Designing a minibinder against ribosomal protein bS6

A tryptophan on a beta strand stands out at this site, sharing a sheet with aliphatic side chains and glutamates. The target is small ribosomal subunit protein bS6 from the Bacteroidota/Chlorobiota group, possibly a single domain of it. All structures and outcomes here are model predictions, and none is an experimental measurement.

Target sequence: MIHTRIYESVIILNATLEDVQIDAEVEKIKDFLQKNGAEVRAVEKWGRRRLAYAIKKKNNGFYVLYEFKAPGDVIAKLERQYHLNENIIRFLTIELDKKALKAKEVGHKMPGSEPPQQPAAAPAADAKGGTK

Starting binder, 67 residues: DEEEELSPKERRKFRKEKARLAKKLLKLAKKKGKEDLFYRFYRQVKNAPPSMMRPAFEIFKRYLEAQ

Computed backbone of the complex, before any changes:
């Protein structure tokens, strides 16, 4: 809990859903986030958009952006819910800069969300600046 | 998944557009003194599905402009 991060999560919903159904899906995900200890900071309905490429023979999708603050373990639960929801065609979750996490720069690693950066086991390169 | 739906021509076009947009965002990030922030973002999204490329870059652009 004390190591929360700011996330942006974009989903694409099936655009053939009626507006009432879309609103219900949007609220369901918001409620899931809240139940799992996330602080939902914004929910933005970007609306129906033509897909750049057809997905499962669909040419349109309804885009929703969630911005929330949560512990990292919430992301796996959230994306599991996304996978199980047949109305969610695609999703992508992005972790923002850790500085937004109380303006601290302590963590330079992000567990499980991107390839590891260079390990911190960097032996000091020997220096031979002196002539001896 | 989405790569299986792209023709070779579409895949080439997608990669060129992605590179072009990434260069624009990197230029903006450098102007704002936030180059490191761009690379942290890009690492997360460089393998995103094609349908998510523009949304992801739009999100980062907004975040960058708020910095």
């Amino acid at each position: 809990m004390i190591h929360t991060r700011i996330y942006e999560s974009v989903i694409i919903l099936n655009a053939t859903l009626e507006d009432v159904q879309i609103d219900a899906e949007v609220e369901k995900i918001k409620d899931f986030l809240q139940k799992n200890g996330a602080e939902v900071r914004a929910v933005e309905k970007w609306g129906r958009r033509r897909l750049a490429y057809a997905i499962k023979k669909k040419n349109n999708g309804f885009y929703v952006l969630y911005e929330f603050k949560a512990p990292g373990d919430v992301i796996a639960k959230l994306e599991r819910q996304y996978h199980l929801n047949e109305n969610i065609i695609r999703f992508l979750t992005i972790e923002l800069d850790k500085k937004a996490l109380k303006a601290k720069e302590v963590g330079h690693k992000m567990p499980g969300s991107e390839p590891p950066q260079q390990p911190a086991a960097a032996p000091a390169a020997d220096a031979k600046g002196g002539t001896k | 998944d989405e790569e299986e739906e792209l023709s070779p021509k579409e895949r080439r076009k997608f990669r060129k557009e992605k590179a072009r947009l990434a260069k624009k965002l990197l230029k903006l990030a450098k102007k704002k003194g936030k180059e490191d922030l761009f690379y942290r973002f890009y690492r997360q999204v460089k393998n995103a599905p094609p349908s998510m490329m523009r949304p992801a870059f739009e999100i980062f652009k907004r975040y960058l402009e708020a910095q």

The binder has three helices. Helix 2 lies against target Ile94 and Glu95, while helix 3 crosses the sheet at target Val10, Ile12 and Trp46. Each trial makes changes to the working design, the best binder so far, and is compared with it.

1. Where does p.Glu10Lys + p.Phe41Tyr + p.Gln44His + p.Arg62Glu stand relative to the working design? Prediction: far behind. Binder Phe41 and Gln44 normally rest on target Ile94, with Gln44 also hydrogen-bonding to the backbone of target Glu95. Binder Arg62 forms a salt bridge with target Glu44, so reversing its charge could turn attraction into repulsion. Binder Glu10 only grazes target Tyr53. The variant has no reliable pose, and the blame cannot be divided.

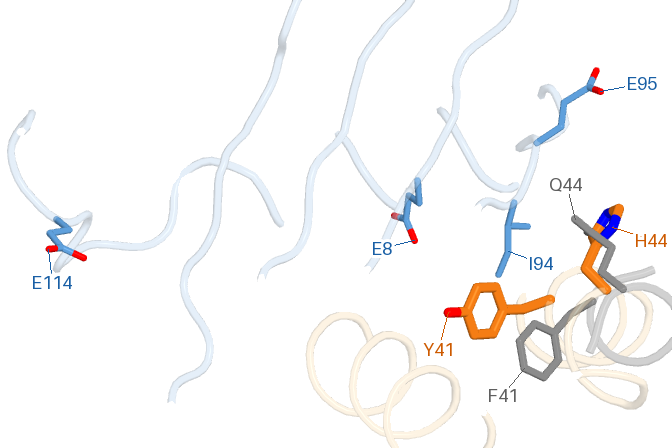
Changes p.Gln44His and p.Phe41Tyr near target Ile94 and Glu95, with old side chains gray, new ones orange and target residues blue. Here and below, any dashes link polar atoms that lie close in one sampled model; the text goes by what most predictions agree on, which may be fewer bonds.

2. Does p.Glu5Val + p.Val45Ala + p.Arg62Ala make the binder stick better? Prediction: no, binding is much worse. Alanine shortens binder Val45, which touches target Ile94, and removes the charge that binder Arg62 offers target Glu44. Binder Glu5, in the opening loop, merely brushes target Ala54. Losing both packing and a salt bridge may be responsible, but no dependable placement emerges to confirm it.

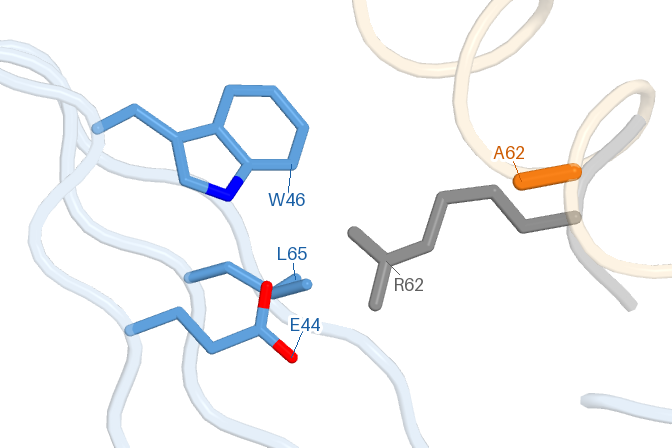
Change p.Arg62Ala, overlaid on the earlier pose, beside target Glu44, Trp46 and Leu65.

3. If only improved binding counts, does p.Gln44Leu + p.Pro55Ala qualify? Prediction: it does not; binding falls sharply. Leucine lacks the amide with which binder Gln44 bonds to the backbone of target Glu95. In helix 3, alanine offers less surface than the ring of binder Pro55, which meets target Tyr63. The model cannot place the variant with confidence, and either change could be the cause.

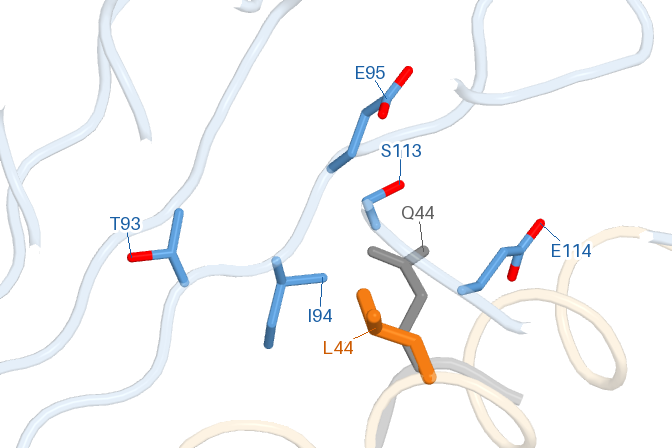
Change p.Gln44Leu, overlaid on the earlier pose, near target Ile94 and Glu95.

4. Does p.Pro50Ser + p.Glu58Leu + p.Arg62Tyr + p.Tyr63Leu favor or disfavor binding? Prediction: it strongly disfavors binding. All these changes fall in helix 3. Binder Glu58 and Arg62 pair with target Arg49 and Glu44, respectively, and neutral replacements cannot keep those salt bridges. Binder Pro50 touches target Tyr53, and binder Tyr63 lies against target Leu96 and Asp97. The combined disruption plausibly explains why no convincing pose is found.

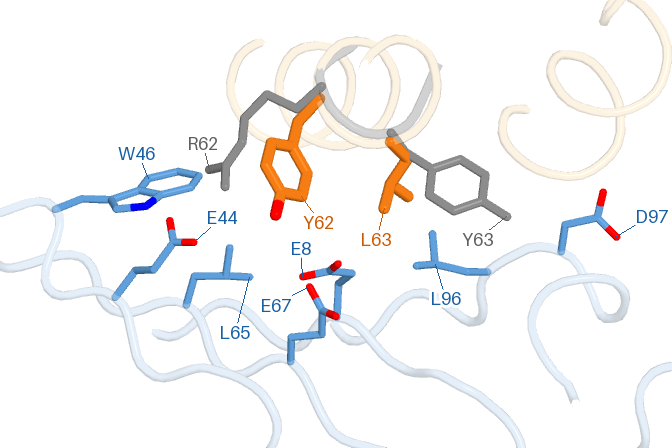
Changes p.Arg62Tyr and p.Tyr63Leu, overlaid on the earlier pose, near target Glu44, Trp46, Leu96 and Asp97.

5. How does p.Glu5Arg + p.Leu37Phe compare with the working design? Prediction: about level. In helix 2, binder Leu37 only skims target Asp97, whereas the larger Phe37 reaches target Leu96 in a shifted pose. Binder Arg5 gives up a faint contact with target Ala54 and finds no lasting partner. The added hydrophobic contact appears to bring little, and the starting binder remains the working design.

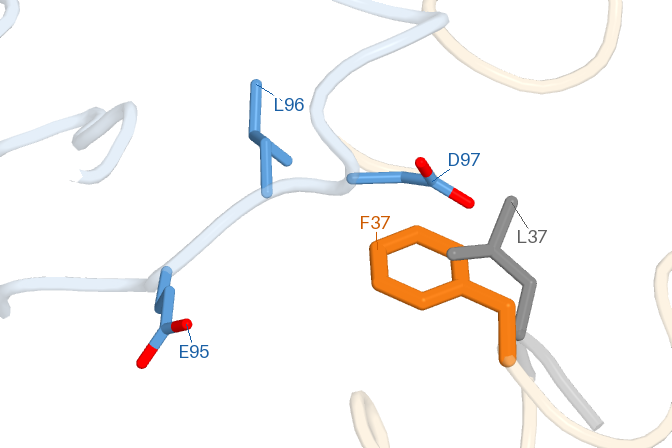
Change p.Leu37Phe near target Leu96 and Asp97, with the old binder overlaid on the new pose.

6. Does p.Met52His + p.Ala56Ile strengthen binding? Prediction: no, it weakens it greatly. Binder Met52 in helix 3 nestles among target Val10, Ile12, Arg90, Phe91 and Leu92. This largely hydrophobic patch should suit flexible methionine better than a rigid, polar histidine ring. Binder Ala56 sits just at the reach of target Leu92 and Ile94, where isoleucine may cause crowding. With no trustworthy pose, both explanations stay open.

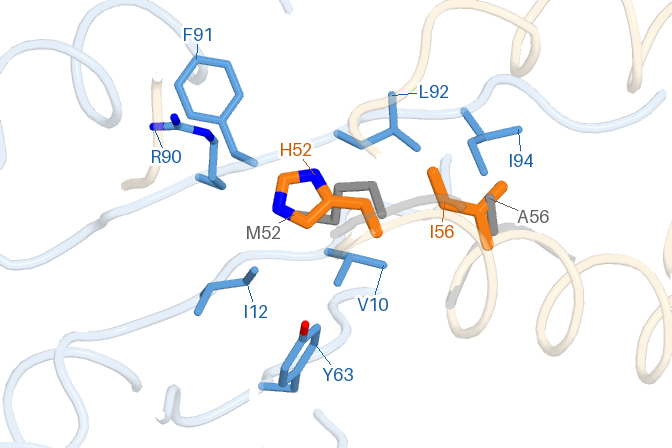
Changes p.Met52His and p.Ala56Ile, overlaid on the earlier pose, near target Val10, Ile12, Leu92 and Ile94.

7. Does p.Arg43Val + p.Gln44Phe qualify as an improvement? Prediction: it does not; binding drops a long way. Phenylalanine is bulkier than binder Gln44 and cannot reproduce its hydrogen bond to target Glu95. Binder Arg43 has no regular target partner, but valine is a poorer helix former and might unsettle helix 2. The complex is too uncertain to distinguish these possibilities.

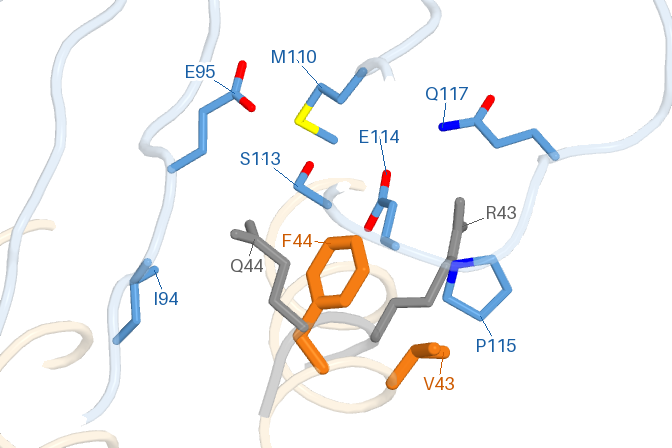
Changes p.Gln44Phe and p.Arg43Val, overlaid on the earlier pose, with target Ile94, Glu95 and Glu114.

8. Is binding favored or disfavored by p.Glu5Lys + p.Leu37Tyr + p.Ile59Lys + p.Tyr63His? Prediction: neither. Binder Ile59 touches target Glu8, Val10, Trp46 and Leu65; lysine keeps all but Val10 and adds a salt bridge to target Glu44. Binder His63 hydrogen-bonds to target Glu8 and meets Leu96 and Leu101. Binder Tyr37 reaches target Asp97 and Ala100, while binder Lys5 stays free. As the pose moves, binder Val45 and Ala48 leave target Ile94 and Leu92, so gains and losses may cancel.

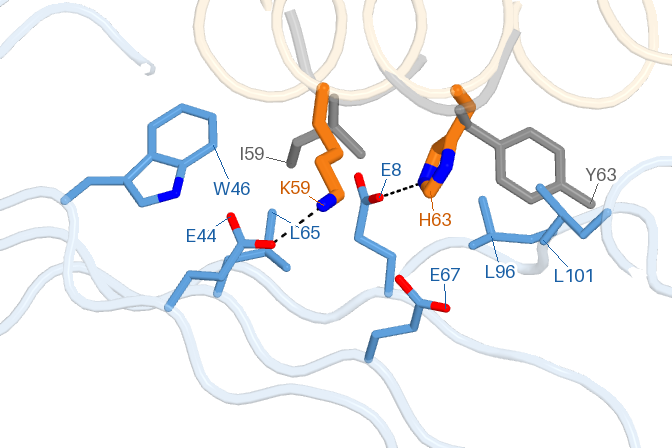
Changes p.Ile59Lys and p.Tyr63His near target Glu8, Glu44, Trp46 and Leu96, with the old binder overlaid on the new pose.

9. Where does p.Glu10Pro + p.Phe41Met + p.Ala56Ile + p.Tyr63Glu stand? Prediction: far behind the working design. Binder Glu63 still touches target Leu96 but puts negative charge close to target Glu8. Binder Met41 loses the contact with target Ile94, and binder Pro10, now off the target, may distort helix 1. Binder Ile56 does meet target Leu92, yet in the altered pose binder Ala48 leaves that residue and binder Ile59 leaves target Trp46. Repulsion and lost packing are plausible contributors.

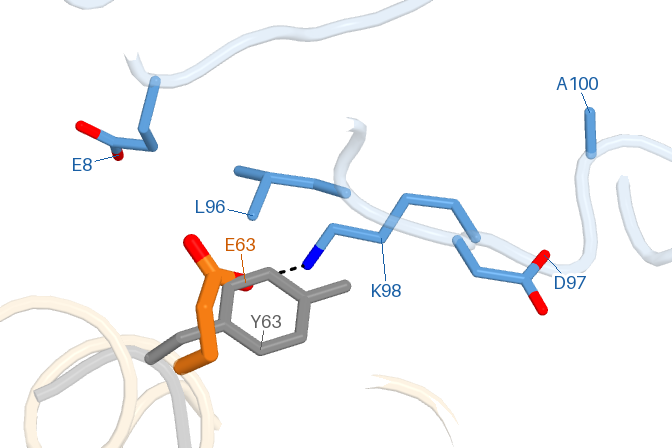
Change p.Tyr63Glu near target Glu8, Leu96 and Asp97.

10. Does p.Pro49Asp + p.Pro50Phe + p.Ser51Leu + p.Pro55Gln make the binder stick better? Prediction: yes, binding improves. In the loop before helix 3, binder Pro49 has no steady partner, whereas Asp49 hydrogen-bonds to target Tyr53 and forms a salt bridge with target Arg90. Binder Phe50 covers target Ala52 as well as Tyr53. Binder Leu51 exchanges a backbone hydrogen bond to target Tyr63 for packing against target Ile12, Leu51, Tyr53 and Ile55. Binder Gln55 stays against target Tyr63, and the new pose brings binder Leu37 to target Leu101. Fuller coverage of the target's Tyr53 loop may explain the gain. All four changes enter the working design.

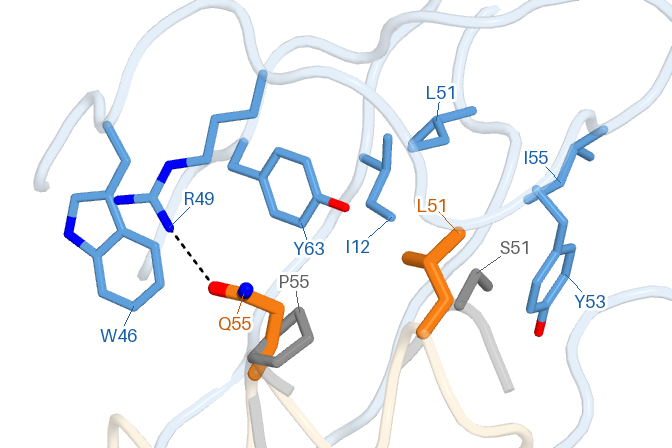
Changes p.Ser51Leu and p.Pro55Gln near target Ile12, Tyr53, Ile55 and Tyr63, with the old binder overlaid on the new pose.

11. Does p.Lys30Leu + p.Leu37Lys + p.Tyr39Phe make the cut for improved binding? Prediction: it does not; binding is far weaker. Lysine places a charge where binder Leu37 meets target Leu101, in a lysine-rich stretch that could repel it. Binder Lys30 and Tyr39 make no sustained target contact, so their replacements may act through the binder's own fold. No reliable pose is available to decide.

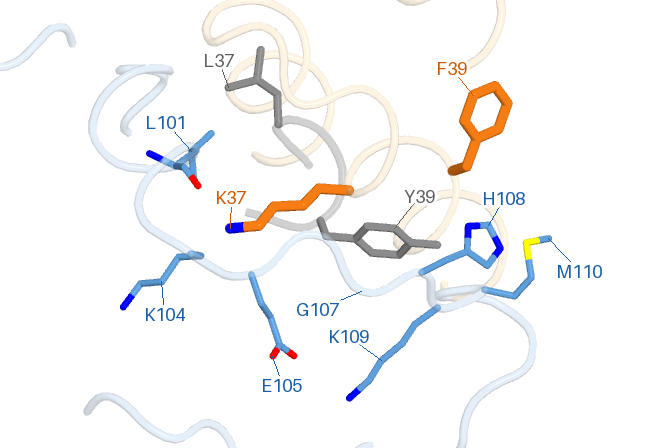
Changes p.Tyr39Phe and p.Leu37Lys, overlaid on the earlier pose, near target Leu101, Lys104 and Glu105.

12. Does p.Phe38Asp + p.Arg62Ala favor or disfavor binding? Prediction: it heavily disfavors binding. Alanine again removes the salt bridge from binder Arg62 to target Glu44. Binder Phe38 in helix 2 has no steady role at the interface, but if it supports the binder's core, aspartate would be a damaging replacement. The model settles on no clear arrangement, and neither change is tested alone.

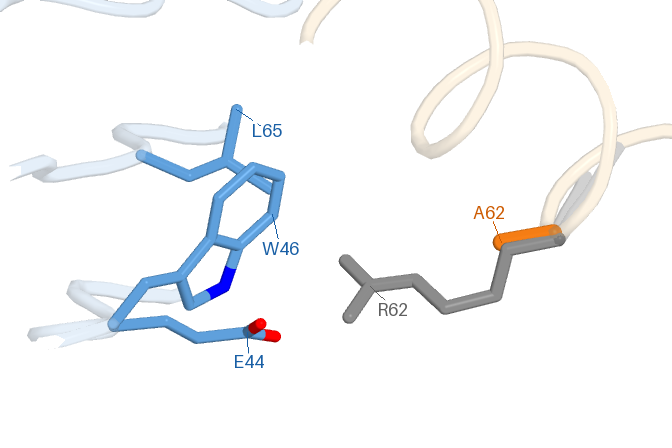
Change p.Arg62Ala, overlaid on the earlier pose, next to target Glu44, Trp46 and Leu65.

13. How does p.Glu2Asp + p.Ile59Arg stand against the working design? Prediction: roughly level. Binder Arg59 keeps target Trp46 and Leu65, loses Val10, and forms a salt bridge with target Glu8, though it also approaches the positive target Lys104. Binder Asp2 grazes target Lys56 as before. The pose adjusts, pairing binder Arg40 with target Asp97 but separating binder Gln55 and Phe60 from target Tyr63 and Leu96. As with lysine, a long carbon chain ending in positive charge seems tolerated at position 59.

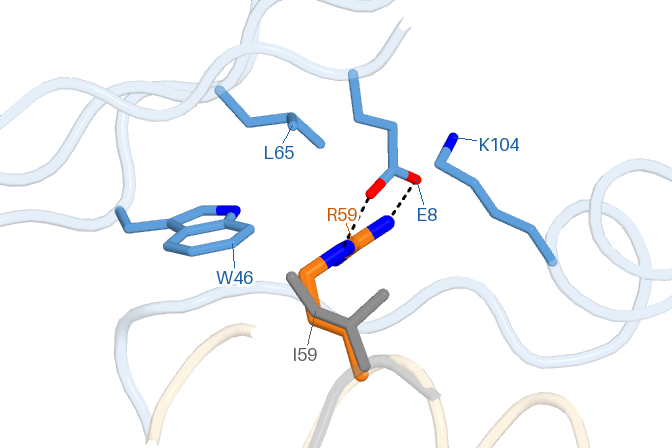
Change p.Ile59Arg among target Glu8, Trp46, Leu65 and Lys104, with the old binder overlaid on the new pose.

14. Does p.Leu37Trp + p.Arg62Asn tighten binding? Prediction: no, it stays roughly where it was. Binder Trp37 extends leucine's contact with target Leu101 to Lys98 and Lys102, while binder Asn62 loses the salt bridge to target Glu44. In the shifted pose, binder Tyr63 hydrogen-bonds to the backbone of target Lys98. The salt bridge therefore appears dispensable here, perhaps because the new contacts compensate.

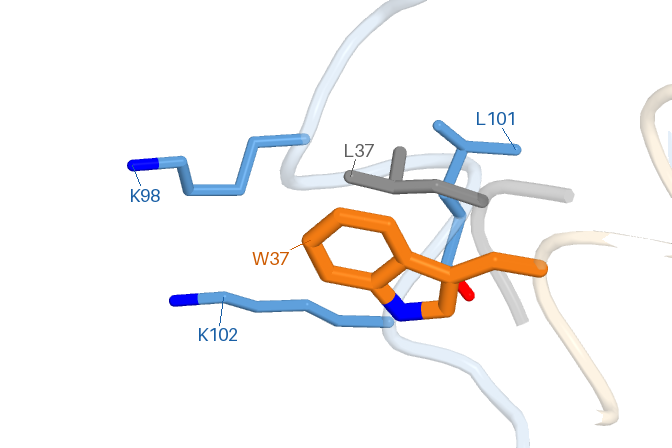
Change p.Leu37Trp beside target Lys98, Leu101 and Lys102.

15. Does p.Leu37Glu + p.Gln55Pro qualify as a gain in binding? Prediction: it qualifies; binding goes up. Binder Gln55 touches target Tyr63 alone, whereas the restored proline also fits against target Val10 and Trp46. Binder Glu37 leaves target Leu101 and sits near the like-charged Asp97. The pose moves, adding contacts from binder Gln44 and Val45 to target Ile94 and Leu92, while binder Phe50 leaves target Tyr53. Proline's compact, nonpolar ring is the likelier benefit, although it is not isolated. Both changes join the working design.

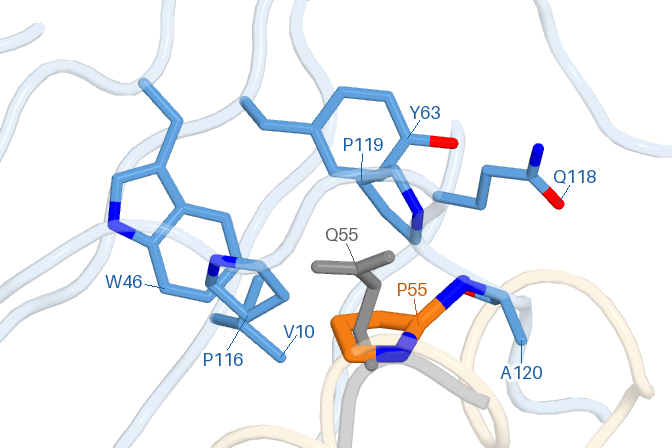
Change p.Gln55Pro near target Val10, Trp46 and Tyr63, with the old binder overlaid on the new pose.

16. Does p.Phe14Tyr + p.Asp49Arg + p.Ile59Met help or hinder binding? Prediction: it hinders binding badly. Binder Arg49 forfeits aspartate's hydrogen bond to target Tyr53 and salt bridge to target Arg90. However, binder Tyr14 in helix 1 gains a hydrogen bond to the backbone of target Ala52, and binder Met59 adds target Val10 and Ile94 to its neighbors. In the new pose, binder Phe50 also regains target Tyr53. These mixed contacts do not explain so large a fall.

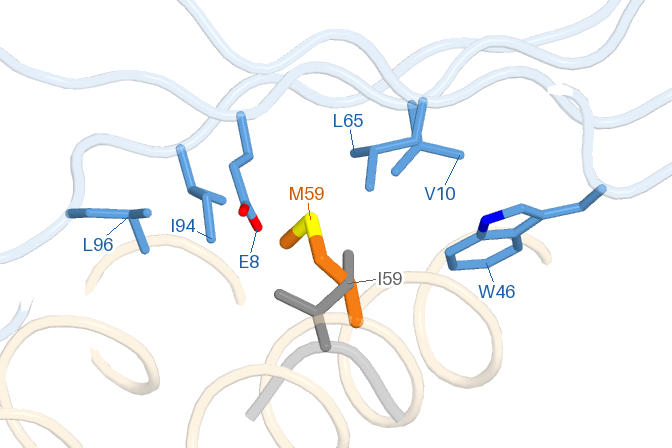
Change p.Ile59Met among target Val10, Trp46, Leu65 and Ile94.

17. Where does p.Asp1Pro + p.Phe41Tyr + p.Glu65Asn stand relative to the working design? Prediction: far behind. Binder Pro1 loses a faint contact with target Arg90, and binder position 65 stays off the target. Binder Tyr41 still touches target Ile94, but its hydroxyl may fit poorly. Although binder Arg40 gains a salt bridge to target Asp97, the pose draws binder Phe60 and Tyr63 away from target Leu96, which could account for the decline.

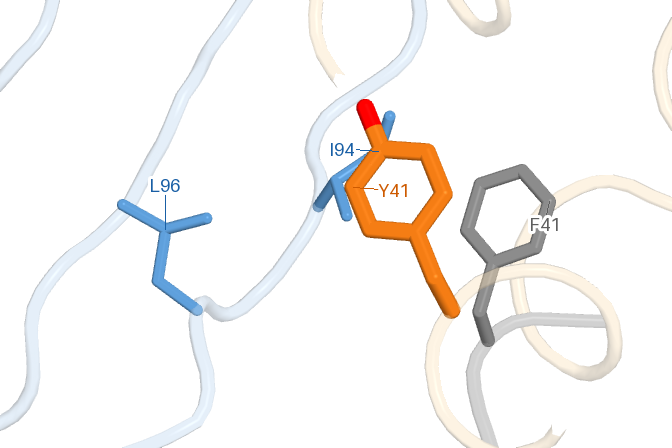
Change p.Phe41Tyr beside target Ile94 and Leu96.

18. Does p.Glu4Asp + p.Asp49Arg + p.Leu51Ser make the binder stick better? Prediction: yes, it improves binding. The restored binder Ser51 trades leucine's broad loop packing for hydrogen bonds to target Tyr53 and Arg90. Binder Arg49 touches target Ala125 but lies near the like-charged Arg90; binder Asp4 has no steady partner. As the pose shifts, binder Asp1 takes over the salt bridge to target Arg90, and binder Glu3 hydrogen-bonds to target Tyr53. This rebuilt polar network may be why Arg49 is accommodated here, unlike in trial 16. All three changes pass into the working design.

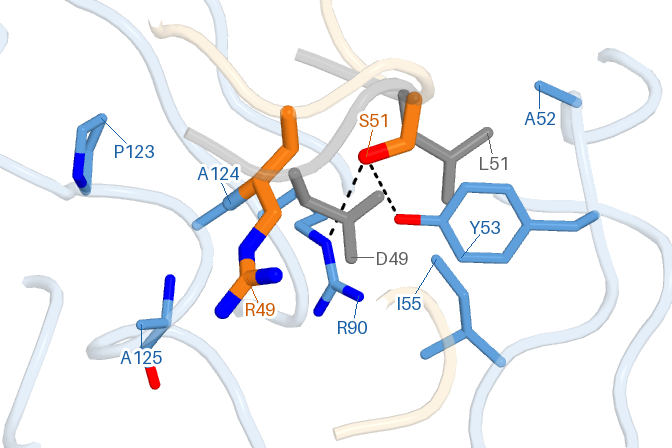
Changes p.Leu51Ser and p.Asp49Arg near target Tyr53, Arg90 and Ala125.

19. If only stronger binding counts, does p.Arg40Asn + p.Gln44Ile qualify? Prediction: it does not; binding is about flat. Binder Ile44 lies against target Leu92 and Ile94 but gives up the hydrogen bond to the backbone of target Glu95. Binder Asn40, unlike the arginine it replaces, bonds to that backbone and to that of target Lys98. The pose shifts, pairing binder Lys34 with target Asp97 while binder Val45 leaves target Ile94. Asparagine may be taking over glutamine's role, which would fit the poor predictions when Gln44 is replaced without it.

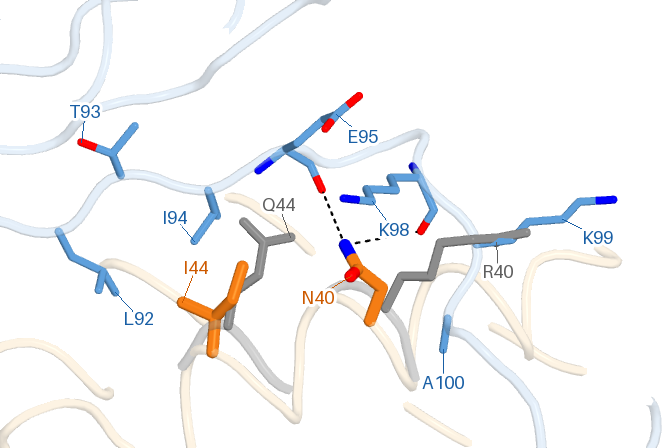
Changes p.Gln44Ile and p.Arg40Asn near target Leu92, Ile94, Glu95 and Lys98, with the old binder overlaid on the new pose.

The best design is the one from trial 18. It differs from the start by p.Glu4Asp + p.Leu37Glu + p.Pro49Arg + p.Pro50Phe, and is predicted to bind far better, with a confidently modelled interface.

Final binder: DEEDELSPKERRKFRKEKARLAKKLLKLAKKKGKEDEFYRFYRQVKNARFSMMRPAFEIFKRYLEAQ

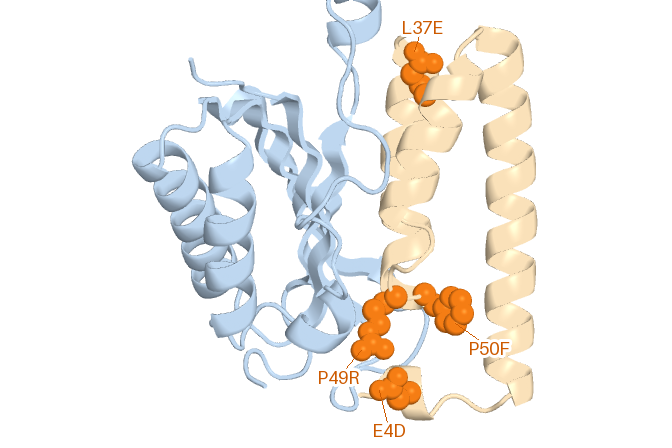
The whole final complex, with the target pale blue, the binder pale orange and side chains that differ from the start as orange spheres.

What does this target want? The predictions favor nonpolar coverage of its sheet: binder Met52 against target Val10, Ile12 and Leu92, Pro55 against target Val10 and Tyr63, and Phe41 and Val45 against target Ile94. Binder position 59 needs a carbon chain for target Trp46 and Leu65; isoleucine serves, and positive replacements bring no clear gain. Binder Phe60 and Tyr63 cover target Leu96.

Around this core, the predictions favor a side-chain amide for the backbone of target Glu95, from binder Gln44 or possibly Asn40. They also favor polar partners for target Tyr53 and Arg90, supplied by binder Ser51 and the acidic N-terminus. Binder Glu58 and Arg62 complement target Arg49 and Glu44, though Arg62 can be replaced in at least one setting.

Because changes always come in groups, the cautions are tentative. The predictions argue against histidine at binder position 52, isoleucine at 56, tyrosine or methionine at 41, and negative charge at 38, 62 or 63. Larger rings at binder position 37 add contacts without a predicted gain.